Researcher: The target is an invasion associated locus B family protein from Pseudomonadota.

Target sequence: MTMDIKKRTISIARNALPVLALAIGLNAATSAAQEVSLPGGANSLQEVHGDWVVTCAISGEGAQAAKSCSMSQEQQDGNSRQRIIAVEIQPSPEGDRATLVLPFGLSLAAGAKLQIDDGAPGQALSFRTCLPGGCIISTTFDEEMREALRSGAELKVHATADGGRETVFAISLRGFGGALNRTAELAG

Starting nanobody, numbered sequentially: EVQLLESGGGLVQAGDSLRLSCAASGRTFSDRVMGWFRQAPGKEREFVAAINLIDGSTYYADSVKGRFTISRDNAKNTVYLQMNSLKPEDTAIYYCAAGPWYFLSSVINPNGYDYWGQGTQVTVSS

Modeller: Every structure and outcome here is computed, and nothing has been measured.

Researcher: What does Y102G+I108D do to the binder's CDR3?

Modeller: It is expected to hurt badly. In the parent, Tyr102 touches target Val101, Leu131 and Ile136 and hydrogen-bonds to Gly133's backbone, while Ile108 meets target Gln46. Losing the ring and adding a charge leaves no reliable pose, and either edit could be responsible.

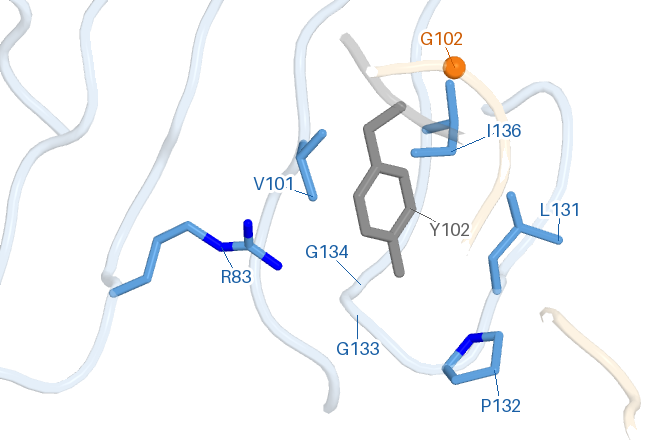
Y102G overlaid on the parent's pose near target Val101, Leu131 and Ile136, with the old side chain gray, the new orange and the target blue. Each close-up shows one of several predicted models, with close polar atoms joined by dashes; a bond that most other predictions lack is treated as absent in the text.

Researcher: And Y59D, in CDR2?

Modeller: Far inferior by the score. Binder Tyr59 lies against target Ala57 and Ser59. A short, charged aspartate probably cannot cover that strand surface, and the binder's placement becomes uncertain.

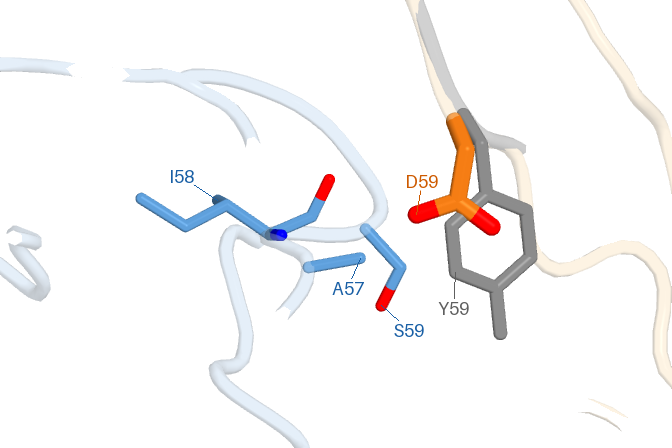
Y59D overlaid on the parent's pose beside target Ala57, Ile58 and Ser59.

Researcher: What about Y59T+Y102S?

Modeller: That should also hurt greatly. Both replacements keep a hydroxyl but drop the ring, and no dependable complex emerges. Aromatic bulk seems to matter at one or both sites.

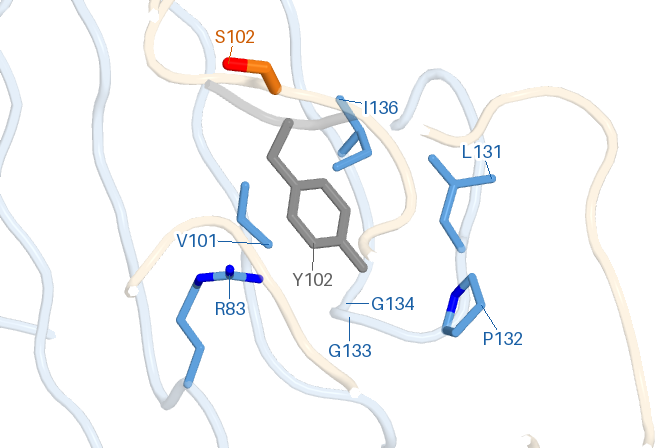
Y102S near target Val101, Leu131, Gly133 and Ile136.

Researcher: How does F103L+S105F fare?

Modeller: It is inferior by the score. Binder Phe103 spans target Ser72, Ala86, Val87, Glu88, Thr99 and Val101, but the smaller leucine keeps only Glu88, Thr99 and Val101. Binder Phe105 trades serine's contact with target Thr55 for Val53, Ser72 and a backbone hydrogen bond to Glu88. The pose shifts, costing binder Tyr102 its hydrogen bond and Leu104 its contacts with target Cys56 and Ala57.

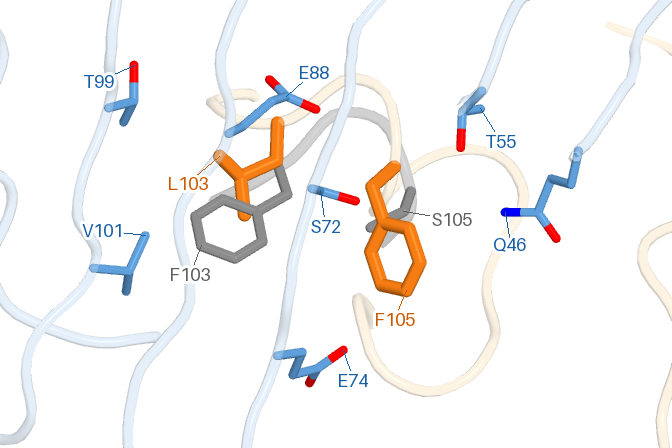
F103L+S105F among target Thr55, Ser72, Glu88, Thr99 and Val101.

Researcher: And F103H alone?

Modeller: It is expected to hurt. Histidine retains only target Glu88, suggesting that this largely nonpolar patch prefers phenylalanine to a smaller, polar ring. Binder Leu104 also loses target Ala57. New contacts from binder Pro100 and Asp114 to target Leu131 and Pro132 do not compensate.

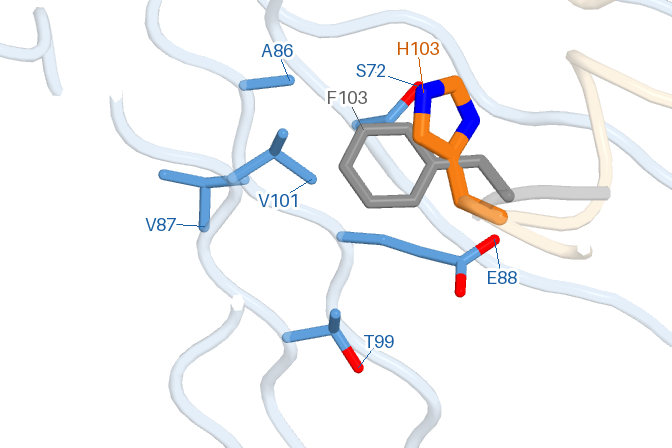
F103H beside target Ala86, Val87, Glu88 and Val101.

Researcher: What happens with L104A+S105Y?

Modeller: The score rates it far inferior. Binder Leu104 nestles against target Thr55, Cys56, Ala57, Ser68 and Cys69, with its backbone hydrogen-bonded to Glu88. Alanine would leave much of that space empty, though the neighbouring tyrosine could also contribute. The pose is unresolved.

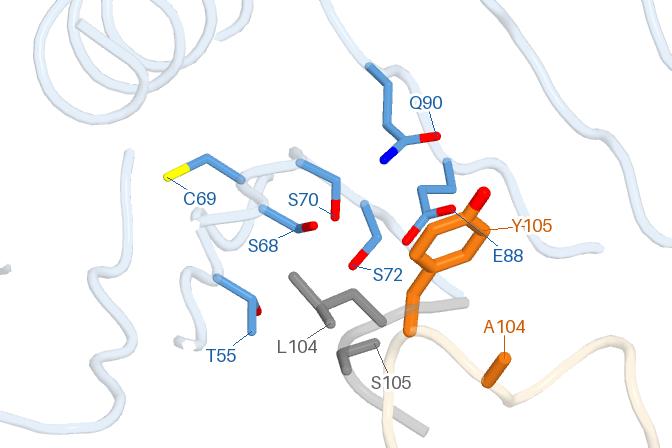
L104A+S105Y overlaid on the parent's pose near target Thr55, Ser68, Cys69 and Glu88.

Researcher: How about T58L+I108N?

Modeller: Expect it to hurt considerably. Binder Thr58, in CDR2, makes a backbone-to-backbone hydrogen bond with target Gly60, which leucine could in principle keep. Asparagine puts a polar group where Ile108 met target Gln46. Without a trustworthy pose, the effects cannot be separated.

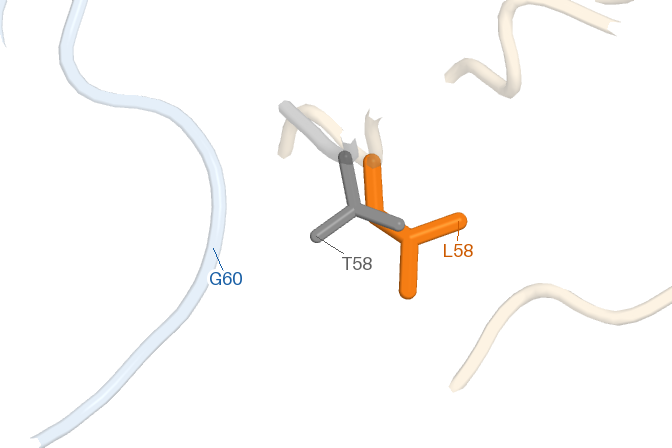
T58L beside target Gly60.

Researcher: What does S105T do?

Modeller: It is inferior by the score, and its docking is uncertain. Binder Ser105 touches target Thr55, and threonine adds just a methyl group. Branching near the backbone might disturb the loop, but the contacts do not explain the result.

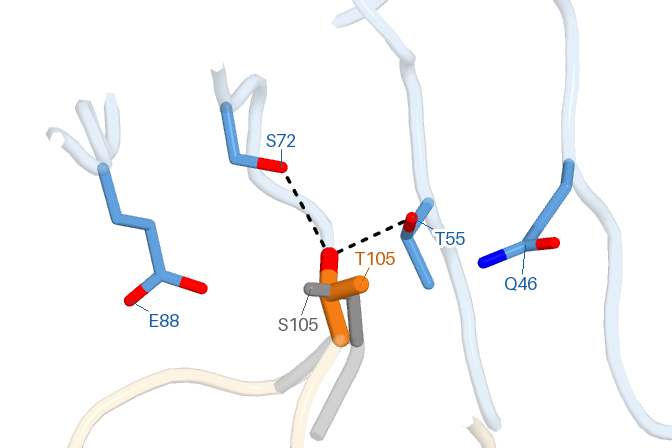
S105T near target Gln46, Thr55, Ser72 and Glu88.

Researcher: And L104R?

Modeller: It is expected to hurt severely, with no convincing pose. Although target Glu88 is nearby, its hydrogen bond is to the binder's backbone. A long, charged arginine probably fits poorly where leucine meets target Cys56 and Cys69.

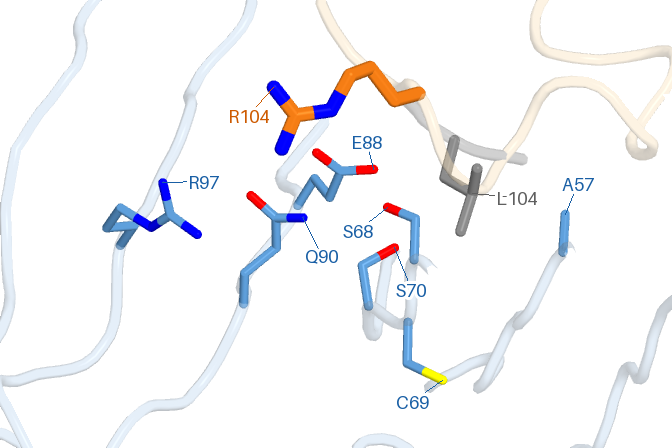
L104R near target Ser68, Cys69, Glu88 and Arg97.

Researcher: What about S105Y+I108F?

Modeller: This design is superior by the score and becomes the parent. Binder Tyr105 leaves target Thr55 for Gln46 and Val53, while Phe108 leaves Gln46 for Ser44, Thr55 and Ala57. The rings cover more of the strands, plausibly outweighing a lost contact between binder Asp62 and target Asn43. Neither edit can take the credit alone.

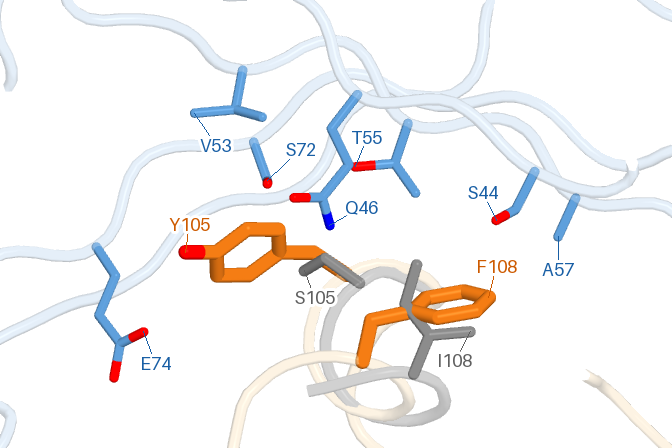
S105Y+I108F beside target Ser44, Gln46, Val53, Thr55 and Ala57.

Researcher: From there, F108P?

Modeller: Far inferior by the score, and the binder finds no clear placement. Proline removes the ring covering target Ser44, Thr55 and Ala57 and constrains the backbone. Either effect could unsettle CDR3.

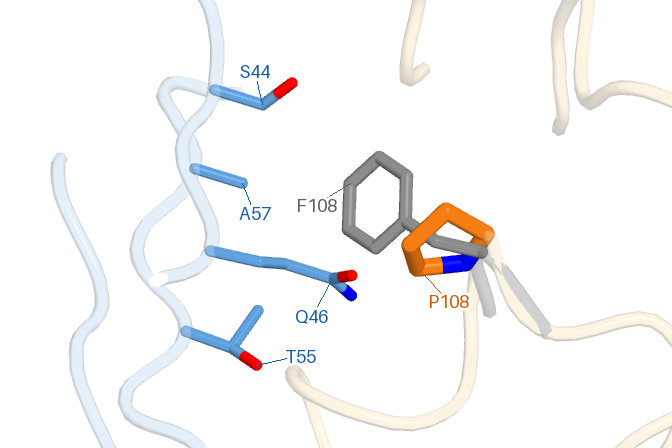
F108P overlaid on the parent's pose near target Ser44, Thr55 and Ala57.

Researcher: How does L104R fare in this parent?

Modeller: Again it should hurt badly. Binder Leu104 still lies against target Thr55, Cys56, Ala57 and Ser68, and arginine yields no credible pose. The added rings evidently do not make this site tolerate it.

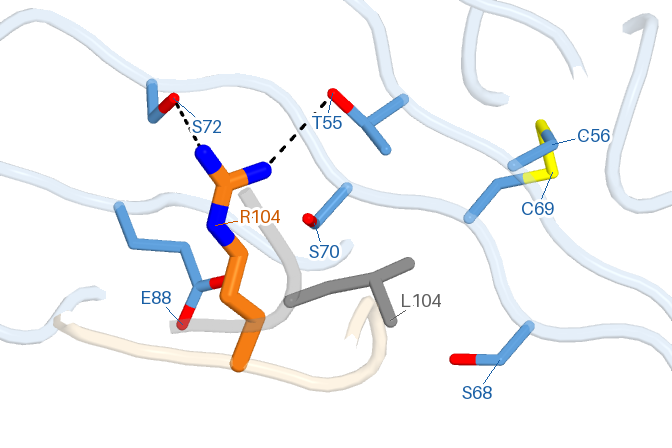
L104R near target Thr55, Cys56, Ser68 and Glu88.

Researcher: And T58H?

Modeller: It is expected to help, and is carried forward. Binder His58 keeps the backbone bond to target Gly60, rests against Gly60 and Glu61, and adds hydrogen bonds to Glu61 and, through its backbone, Ser59. Binder Tyr59 also gains target Ile58. A polar ring plausibly suits this acidic loop.

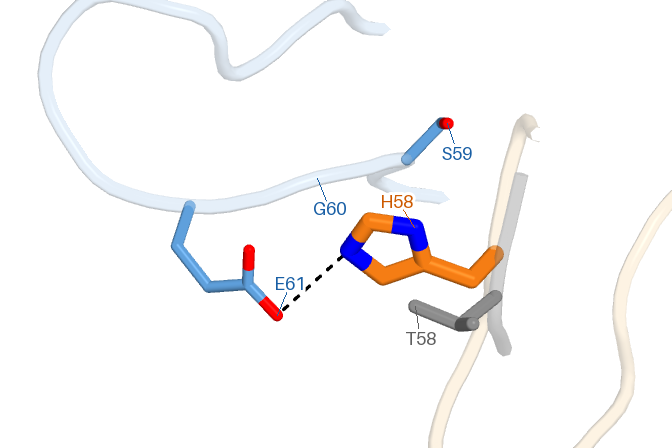
T58H beside target Ser59, Gly60 and Glu61.

Researcher: What does V107I change?

Modeller: By the score it is about level, so the parent stays. Neither valine nor isoleucine at this CDR3 position makes lasting contact with the target.

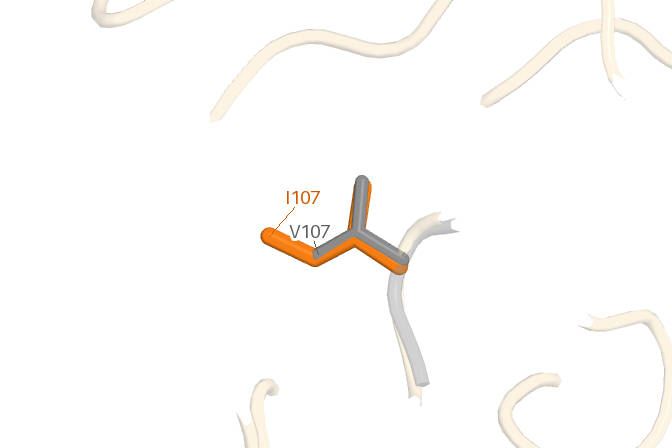
V107I, with no target residue close enough to draw.

Researcher: How about H58F+L104N?

Modeller: The score finds it far inferior. Phenylalanine cannot make histidine's side-chain hydrogen bond to target Glu61, and asparagine puts a polar amide against target Cys56 and Cys69. No firm pose remains to show which matters more.

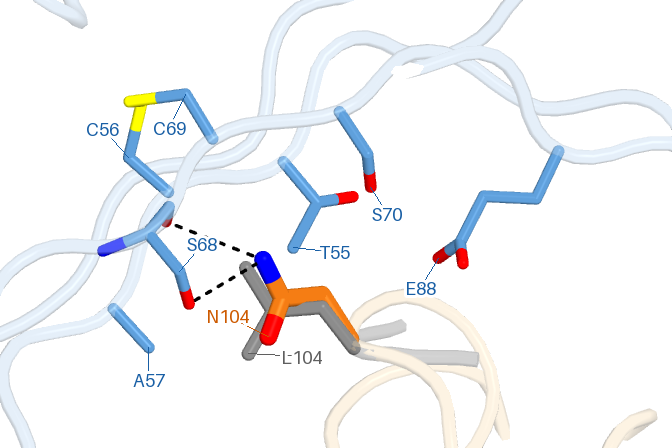
L104N near target Thr55, Cys56, Cys69 and Glu88.

Researcher: And H58R+P100H?

Modeller: It is expected neither to help nor to hurt, and the parent is kept. Binder Arg58 retains only the backbone bond to target Gly60, while in CDR3 His100 touches target Pro132 instead of proline's Leu131. Either the edits offset each other or His58's extra contacts are dispensable.

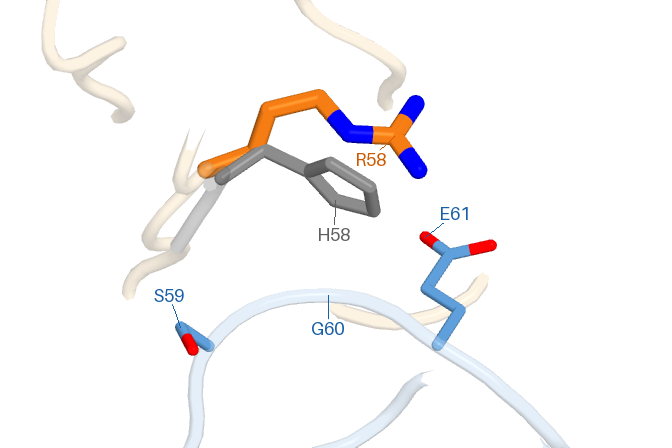
H58R beside target Ser59, Gly60 and Glu61.

Researcher: Which design is best overall?

Modeller: The one carrying T58H+S105Y+I108F. It is far superior to the start by the score, with a moderately confident predicted interface.

Final sequence: EVQLLESGGGLVQAGDSLRLSCAASGRTFSDRVMGWFRQAPGKEREFVAAINLIDGSHYYADSVKGRFTISRDNAKNTVYLQMNSLKPEDTAIYYCAAGPWYFLYSVFNPNGYDYWGQGTQVTVSS

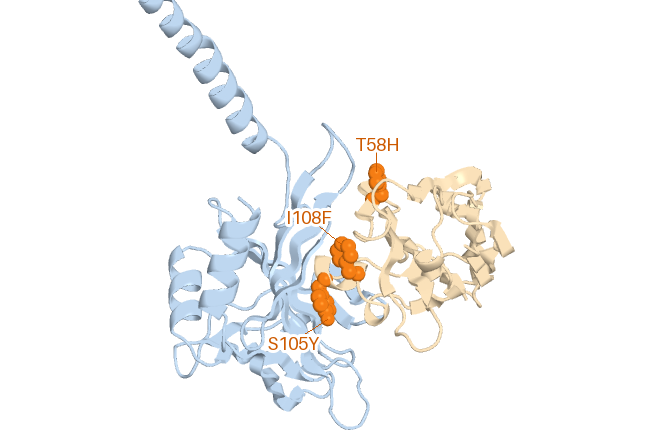
The final complex, with the target pale blue, the binder pale orange and the side chains changed from the start as orange spheres.

Researcher: What does this target want from a binder?

Modeller: The predictions favor a hydrophobic, aromatic CDR3 spread across the target's strands: Phe103 against target Val87 and Val101, Leu104 by Cys56 and Cys69, and Tyr105 with Phe108 over the surface around Thr55. Binder Tyr102 probably needs its ring too, though it never changes alone.

In CDR2 they favor Tyr59 over target Ala57, and His58 by Gly60 and Glu61, with arginine a possible alternative. Framework Tyr60, Asp62 and Lys65 hydrogen-bond to target Asn43, but their importance is untested.

They argue against aspartate at binder position 59, histidine at 103, arginine at 104, threonine at 105 and proline at 108, and more tentatively against shrinking any of the large side chains that cover the target.